# Substitutions in a nanobody against a cold-shock protein

The target is a cold-shock protein from Alphaproteobacteria.

Target sequence: MPIGKVKFFNIDKGYGFIAPEDGGNDSFVHISAVERAGMTTLQTDQRVSYDIENDQRGKASAVNLQSV

Starting nanobody, numbered sequentially along the chain: QVQLVETGGGLVQAGGSLRLSCAASGRLFRYYSMAWFRQAPGTEREFVALIKADGTIYYADSVKGRFVISRDNDKNMAYLQMNSLKSEDTAIYYCGADHAEPGDILTGPDEYAYWGQGTQVTVSS

In silico complex, binder last:
Amino acid sequence: MPIGKVKFFNIDKGYGFIAPEDGGNDSFVHISAVERAGMTTLQTDQRVSYDIENDQRGKASAVNLQSV
Amino acid sequence: QVQLVETGGGLVQAGGSLRLSCAASGRLFRYYSMAWFRQAPGTEREFVALIKADGTIYYADSVKGRFVISRDNDKNMAYLQMNSLKSEDTAIYYCGADHAEPGDILTGPDEYAYWGQGTQVTVSS
């Protein structure tokens, strides 16, 4: 299960990015995944575990978020 | 979760107009991209129009200049104004919703997580 730090989360636009701890590409995170995890927002540098979910275009997003 | 319900379909003469509505549930509507697709018998769902959360709009070439997509975030509604209707516009119209990264264009039906049950539009000659 990947672990990363929140790069930023823009609550007004409803999205942000998570930078994986071990390097590689940032993961897009939508406010719907934040709410499913029981949170209202994410803080810059917040450490989270997450899964990567791909859509049909191969675009990845972070789901199943948990603070660590 | 978002539930979607389409209304406004019906029978119309060629050259006429209809306005479709899509009512969405939930408080996160403003953060979703909304789209209309259509499906005629024996075909796959065909992209018609989308409006992203940031207001960016795309149309299929076959409907440009005739159809107008819009949304009302306060009412949790998306709309499709269909003008100058042709017999080839006859189909079941579906409202879809999903999120997108900045810059993404969601024109494939498999890219949408939520769908309504559809509303029939029939254009007679």

All structures and binding outcomes here are computed predictions, not measurements.

1. The first variant changes E to Q at position 101 and D to E at position 104, both in the nanobody's CDR3. E101 rests against target F28, and D104 forms a salt bridge with target K59. On the matter of this pair, predicted binding is about the same. Q101 adds a hydrogen bond to the backbone of target A60, while the longer E104 loses the bridge and sits near the like-charged target D55. Gain and loss may cancel, and the starting design remains the parent sequence.

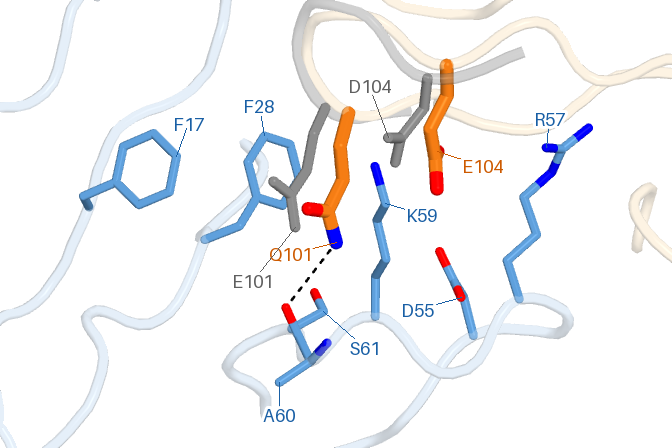
Positions 101 (E to Q) and 104 (D to E) near target F28, D55, K59 and A60, with old side chains gray, new ones orange and target residues blue. Only one of the repeated predictions is pictured each time, with dashes for its possible hydrogen bonds; the description keeps to bonds found in a majority of the models.

2. This variant changes H to T at position 99, E to Q at 101 and E to G at 111. H99 touches target F28 and H30, E101 touches F28, and E111 pairs with target R57. One would expect the variant to bind more tightly, and it becomes the parent sequence. T99 keeps the H30 contact, Q101 bonds to the A60 backbone, and binder P102 and L106 now reach F28 and R57, respectively. The loop may settle better despite its lost salt bridge, though no single substitution can take the credit.

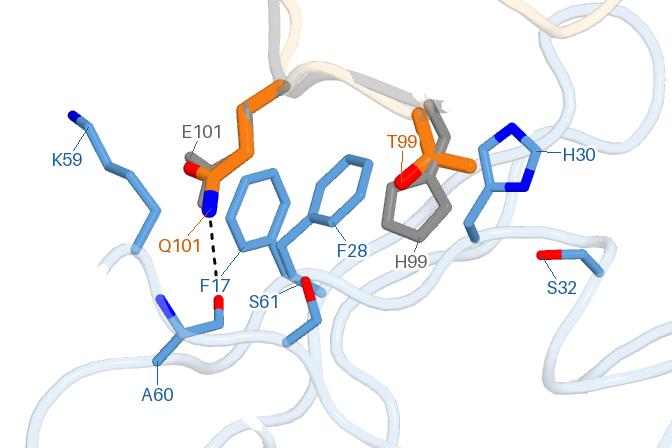
H to T at position 99 and E to Q at 101, near target F28, H30 and A60.

3. Next come Y to L at position 32, in CDR1, and P to L at 102. Y32 lies against target H30, and P102 against target Y15 and F28. Introduce both and what you get is a large predicted decline in binding, so neither is kept. The complex cannot be modelled reliably; losing an aromatic partner for H30 or proline's restraint on the loop could be responsible.

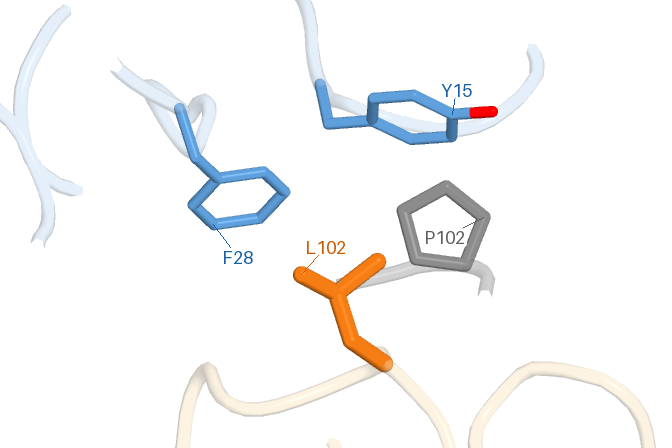
P to L at position 102, near target Y15 and F28.

4. S to L at position 33, in CDR1, accompanies K to R at 52, in CDR2. Neither old residue consistently meets the target. The variant is predicted to leave the nanobody better able to bind, and both substitutions carry forward. The new side chains also make no lasting contact, so the interface offers no direct explanation.

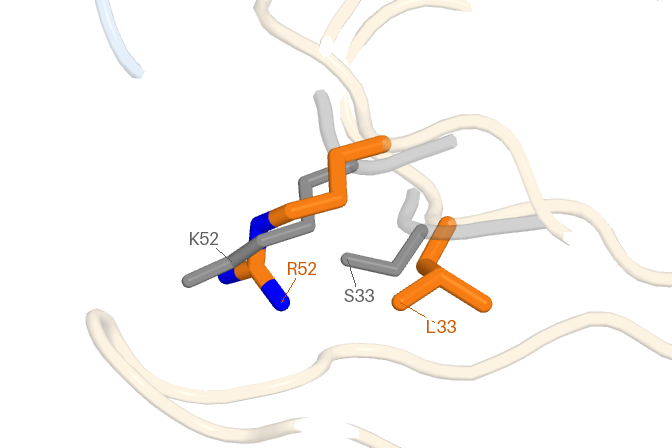
S to L at position 33 and K to R at 52, with no target residue close enough to draw.

5. The substitutions are Q to G at position 101, D to L at 104 and G back to E at 111. Q101 engages target F28 and A60, D104 pairs with target K59, and G111 only grazes target Q56 and R57. Here the combination lowers predicted binding and is dropped. G101 loses the hydrogen bond and most of the F28 contact, while L104 touches K59 without complementing its charge. E111 regains the R57 salt bridge, apparently too little to compensate.

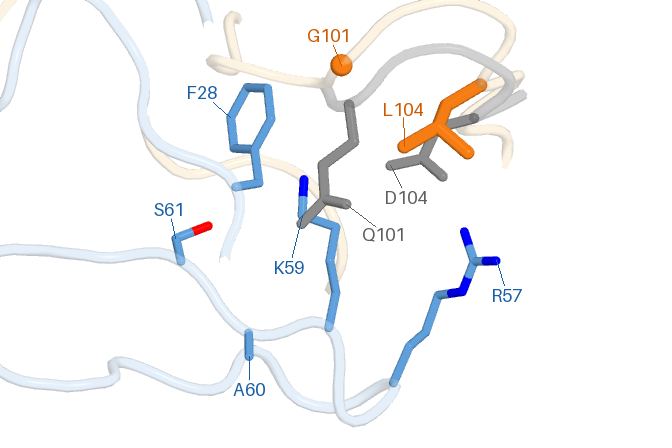
Q to G at position 101 and D to L at 104, near target F28, K59 and A60.

6. Y to M at position 31 comes with D to S at 98. Y31 hydrogen-bonds to the backbone of target I11, lies against K13, G14 and I31, and bonds to H30 through its own backbone. D98 brushes target R57. With this pair, predicted binding suffers, and the parent sequence stands. M31 keeps G14, I31 and H30 but loses I11 and K13, while S98 has no stable contact. The missing tyrosine ring and hydroxyl are a plausible cause.

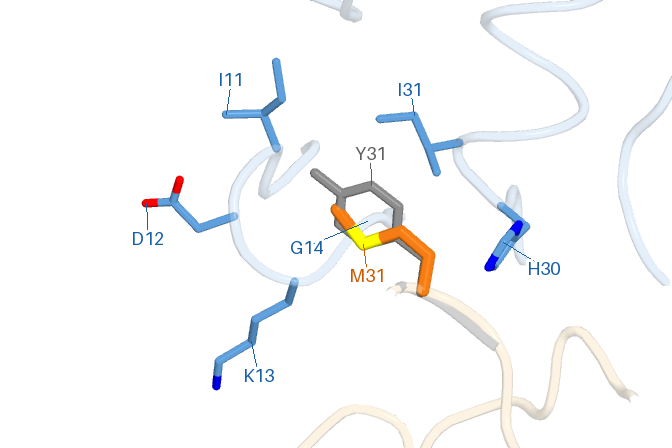
Y to M at position 31, near target I11, K13, G14, H30 and I31.

7. This variant changes R to P at position 27, in CDR1, and A to V at 100. R27 forms a salt bridge with target E35, and A100 skims target F28. One would expect far weaker binding than the parent sequence gives, and the variant is set aside. No dependable binding geometry emerges. Proline cannot pair with E35 and may distort CDR1, though the bulkier valine could also contribute.

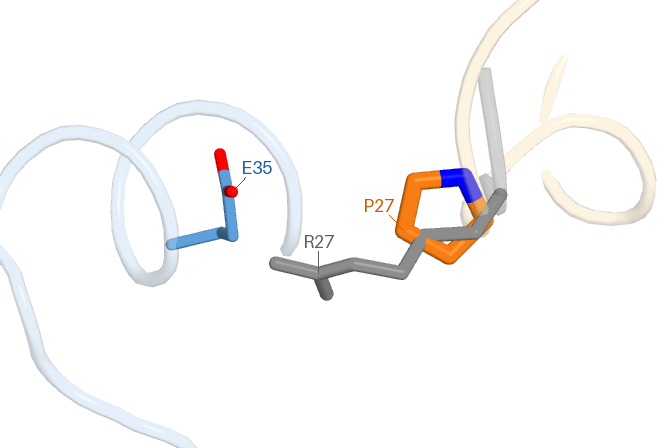
R to P at position 27, near target E35.

8. Y to Q at position 32 is combined with L to V at 106. Y32 contacts target H30, and L106 contacts target R57. Introduce these and predicted binding declines steeply, so both are discarded. The nanobody's placement becomes uncertain. As in variant 3, the ring at position 32 is gone, hinting that it matters.

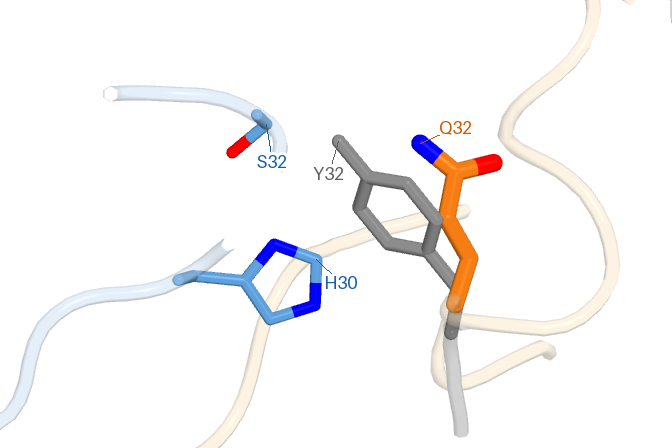
Y to Q at position 32, near target H30 and S32.

9. Y to T at position 32 now joins Y to D at 112. Y32 meets target H30, while Y112 only lightly touches target R57. The variant is thought to leave the nanobody much less able to bind and is not retained. Again there is no trustworthy model of the complex. Threonine may be a poor substitute for the ring, but the effect of D112 cannot be separated out.

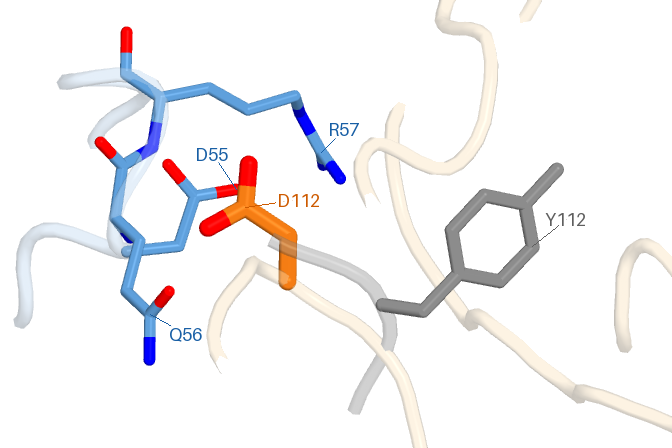
Y to D at position 112, with the variant overlaid on the earlier design's pose, near target D55, Q56 and R57.

10. The lone substitution is L to P at position 106, where leucine rests against target R57. Here proline raises predicted binding and enters the parent sequence. P106 scarcely reaches R57, so added contact is not the explanation. Proline restricts the backbone and may hold CDR3 in a useful shape.

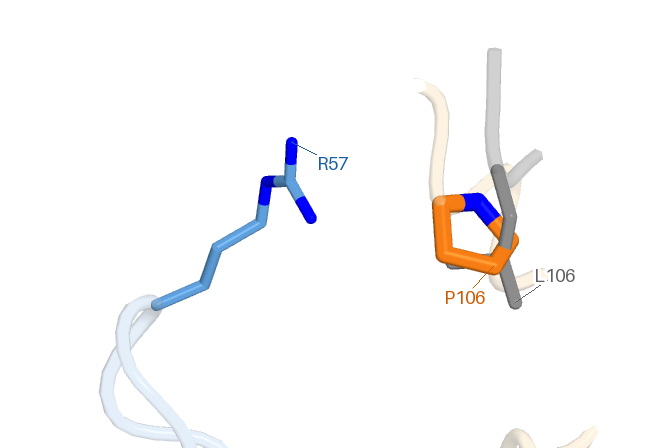
L to P at position 106, near target R57.

11. G to K at position 108 accompanies Y to E at 114. G108 has no lasting target contact, and Y114 grazes target R36. Predicted binding is essentially unaffected, and the parent sequence stays. K108 brushes target Q56, E114 finds no regular partner, and binder D104 gains contact with R57 as D110 loses Q56. Neither new charge forms a salt bridge, which may explain the lack of benefit.

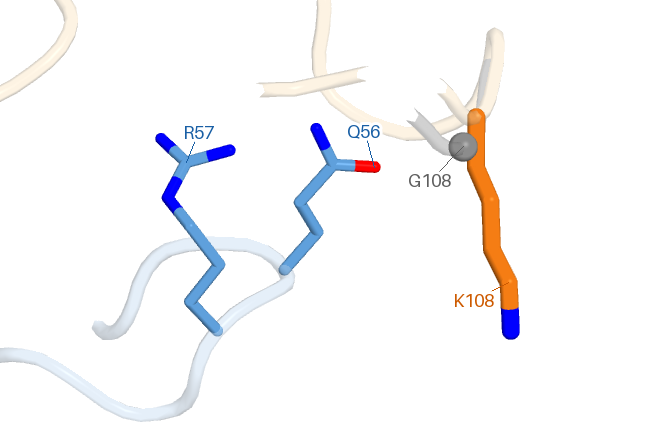
G to K at position 108, near target Q56 and R57.

12. This variant changes D to H at position 98 and D to N at 110. D98 now has no consistent target contact, while D110 lies against target Q56. One would expect tighter binding, and both substitutions are adopted. H98 stays clear of the target and N110 only skims Q56, but binder Y114 gains a hydrogen bond to target R36. Removing two negative charges may let the loop adjust to make that bond.

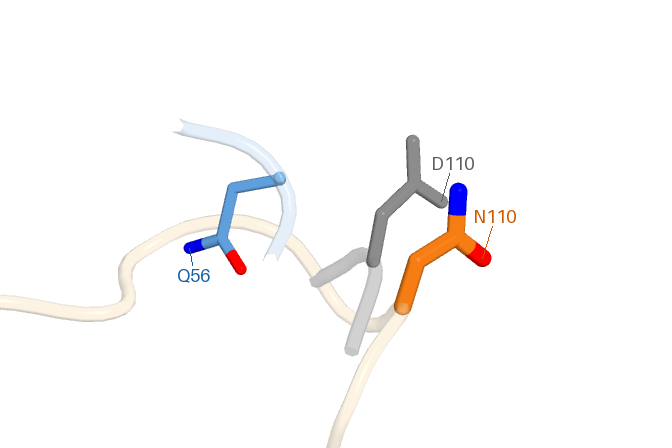
D to N at position 110, near target Q56.

13. P to F at position 102 is tested alone. The proline sits against target Y15 and F28. Introduce phenylalanine and the result is a sharp predicted decline in binding, so proline stays. F102 keeps Y15 but loses F28, and neighboring Q101 trades contact with target K59 for Y15. This aromatic patch seems to suit a compact, rigid residue better than another large aromatic ring.

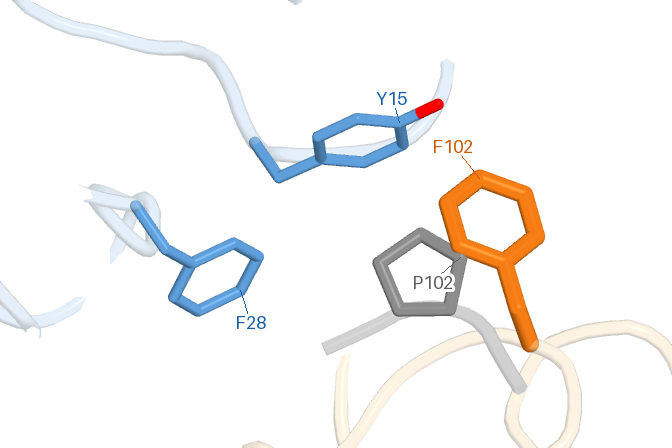
P to F at position 102, near target Y15 and F28.

14. The substitutions are R to K at position 27, L to V at 28 and T to D at 99. R27 pairs with target E35, L28 nestles against target I31, S32 and E35, and T99 touches target H30. The variant is predicted to be far less able to bind and is dropped. K27 loses the salt bridge despite its positive charge, and the shorter V28 only grazes E35. D99 keeps H30 and adds a hydrogen bond to S32, which apparently cannot offset the CDR1 losses.

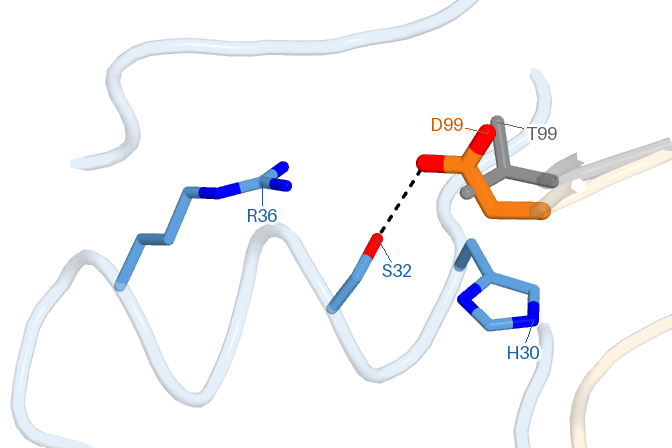
T to D at position 99, near target H30, S32 and R36.

15. R to I at position 27 comes with L to I at 28 and Y to F at 114. R27 and L28 engage the target's I31, S32 and E35 patch, and Y114 bonds to target R36. Here predicted binding falls greatly, and none is kept. I27 and F114 lack the groups needed for the old polar contacts, and I28 hardly reaches E35. Isoleucine matches leucine in size, so its branching near the backbone may fit poorly.

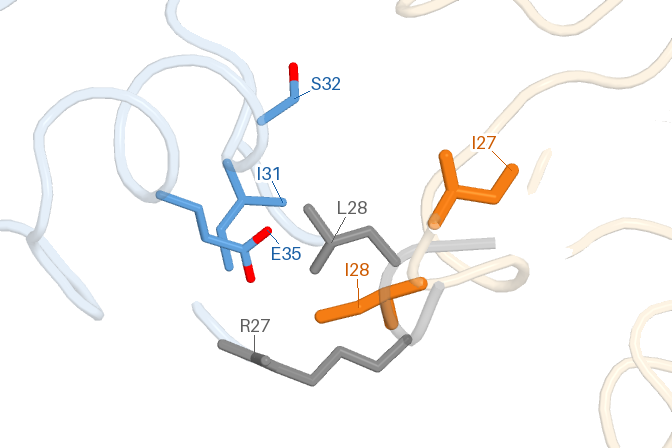
R to I at position 27 and L to I at 28, near target I31, S32 and E35.

16. This variant changes L to I at position 28, Y to I at 31 and D to S at 104. L28 and Y31 both contact target I31 and its surroundings. D104, though near target D55, now forms salt bridges with R57 and K59. Predicted binding suffers badly, leaving the parent sequence in place. The complex is too uncertain to interpret, but disturbing both loops probably removes too much support.

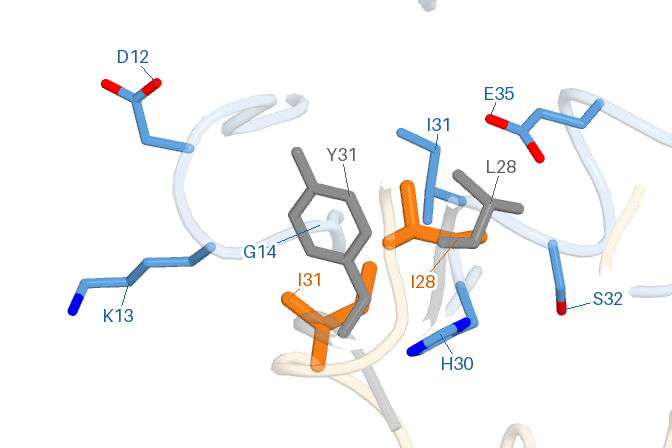
L to I at position 28 and Y to I at 31, near target K13, G14, H30, I31 and E35.

17. R to K at position 27 is paired with L to G at 28, replacing the salt bridge partner of target E35 and the leucine against target I31 and S32. One would expect much weaker binding, and the pair is discarded. Neither new residue holds a contact, and binder Y114 loses its bond to target R36. Glycine offers no side chain, and lysine may lack the reach and hydrogen-bonding geometry of arginine.

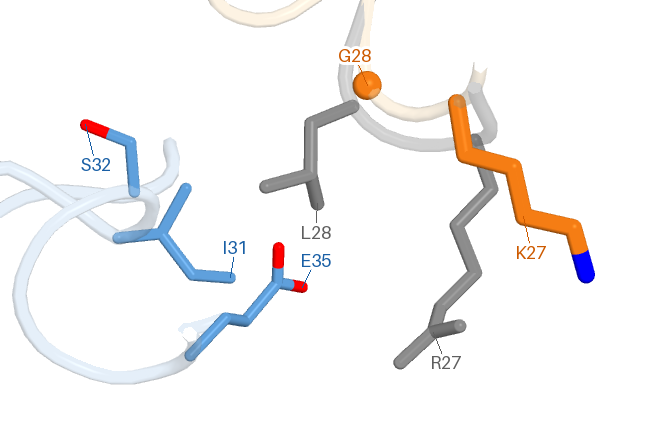
R to K at position 27 and L to G at 28, near target I31, S32 and E35.

18. R to T at position 27 joins P to I at 102. R27 pairs with target E35, and P102 contacts target Y15 and F28. Introduce these and you get a large predicted loss of binding, so neither carries forward. No reliable arrangement is found. Losing either the charge or the loop's rigidity could account for this.

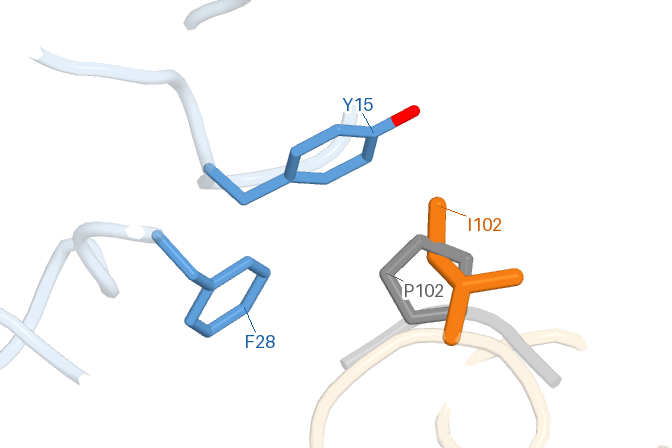
P to I at position 102, near target Y15 and F28.

19. L to I at position 28 accompanies Y to R at 32. L28 touches target I31, S32 and E35, and Y32 touches target H30. The variant is thought to leave the nanobody far less able to bind, and the parent sequence stands. Its position on the target is unresolved, so the cause is uncertain, though both positions have fared poorly whenever changed.

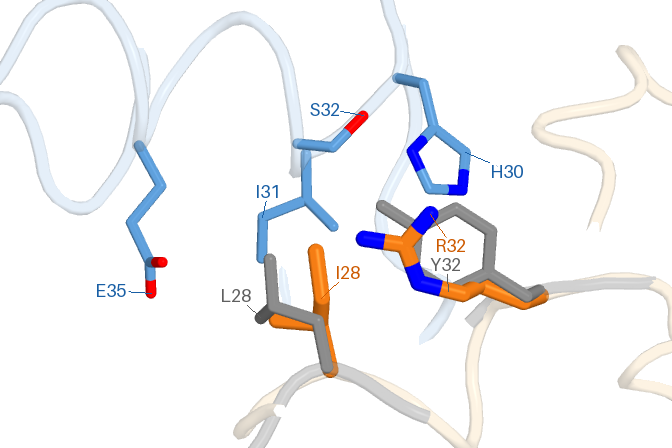
L to I at position 28 and Y to R at 32, with the variant overlaid on the earlier design's pose, near target H30, I31, S32 and E35.

The best design is variant 12, which includes the substitutions from variants 2, 4 and 10. It has a confidently modelled interface and is predicted to bind far better than the starting nanobody.

Final sequence: QVQLVETGGGLVQAGGSLRLSCAASGRLFRYYLMAWFRQAPGTEREFVALIRADGTIYYADSVKGRFVISRDNDKNMAYLQMNSLKSEDTAIYYCGAHTAQPGDIPTGPNGYAYWGQGTQVTVSS

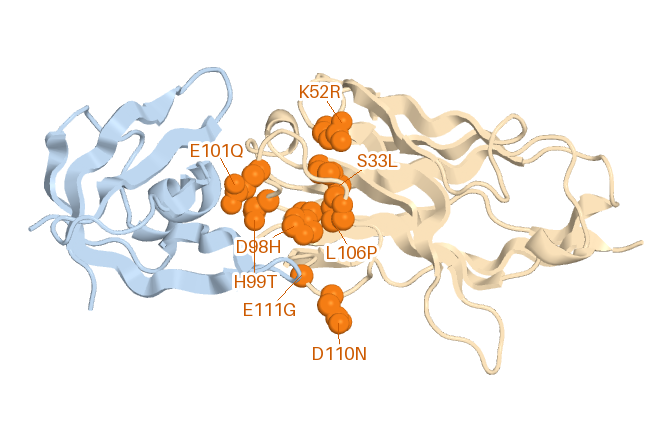
The final complex, with the target pale blue, the nanobody pale orange and side chains that differ from the start as orange spheres.

Against this target, the predictions favor preserving the CDR1 contacts: arginine at 27 for target E35, leucine at 28 for I31 and S32, tyrosine at 31 for the I11 backbone and nearby residues, and tyrosine at 32 for H30. Every variant altering these positions is predicted to bind more weakly, even with similar side chains, although none changes just one residue.

In CDR3, the predictions favor compact proline at 102 against target Y15 and F28, and proline at 106, probably for loop shape. These preferences have the most direct support. The best design also places small, polar T99 against target H30, neutral Q101 against F28 and K59, acidic D104 between R57 and K59, and Y114 within hydrogen-bonding reach of R36. The predictions argue against a bulky residue at 102, against shortening or reshaping the CDR1 side chains, and against giving up established contacts to gain a salt bridge or hydrogen bond elsewhere.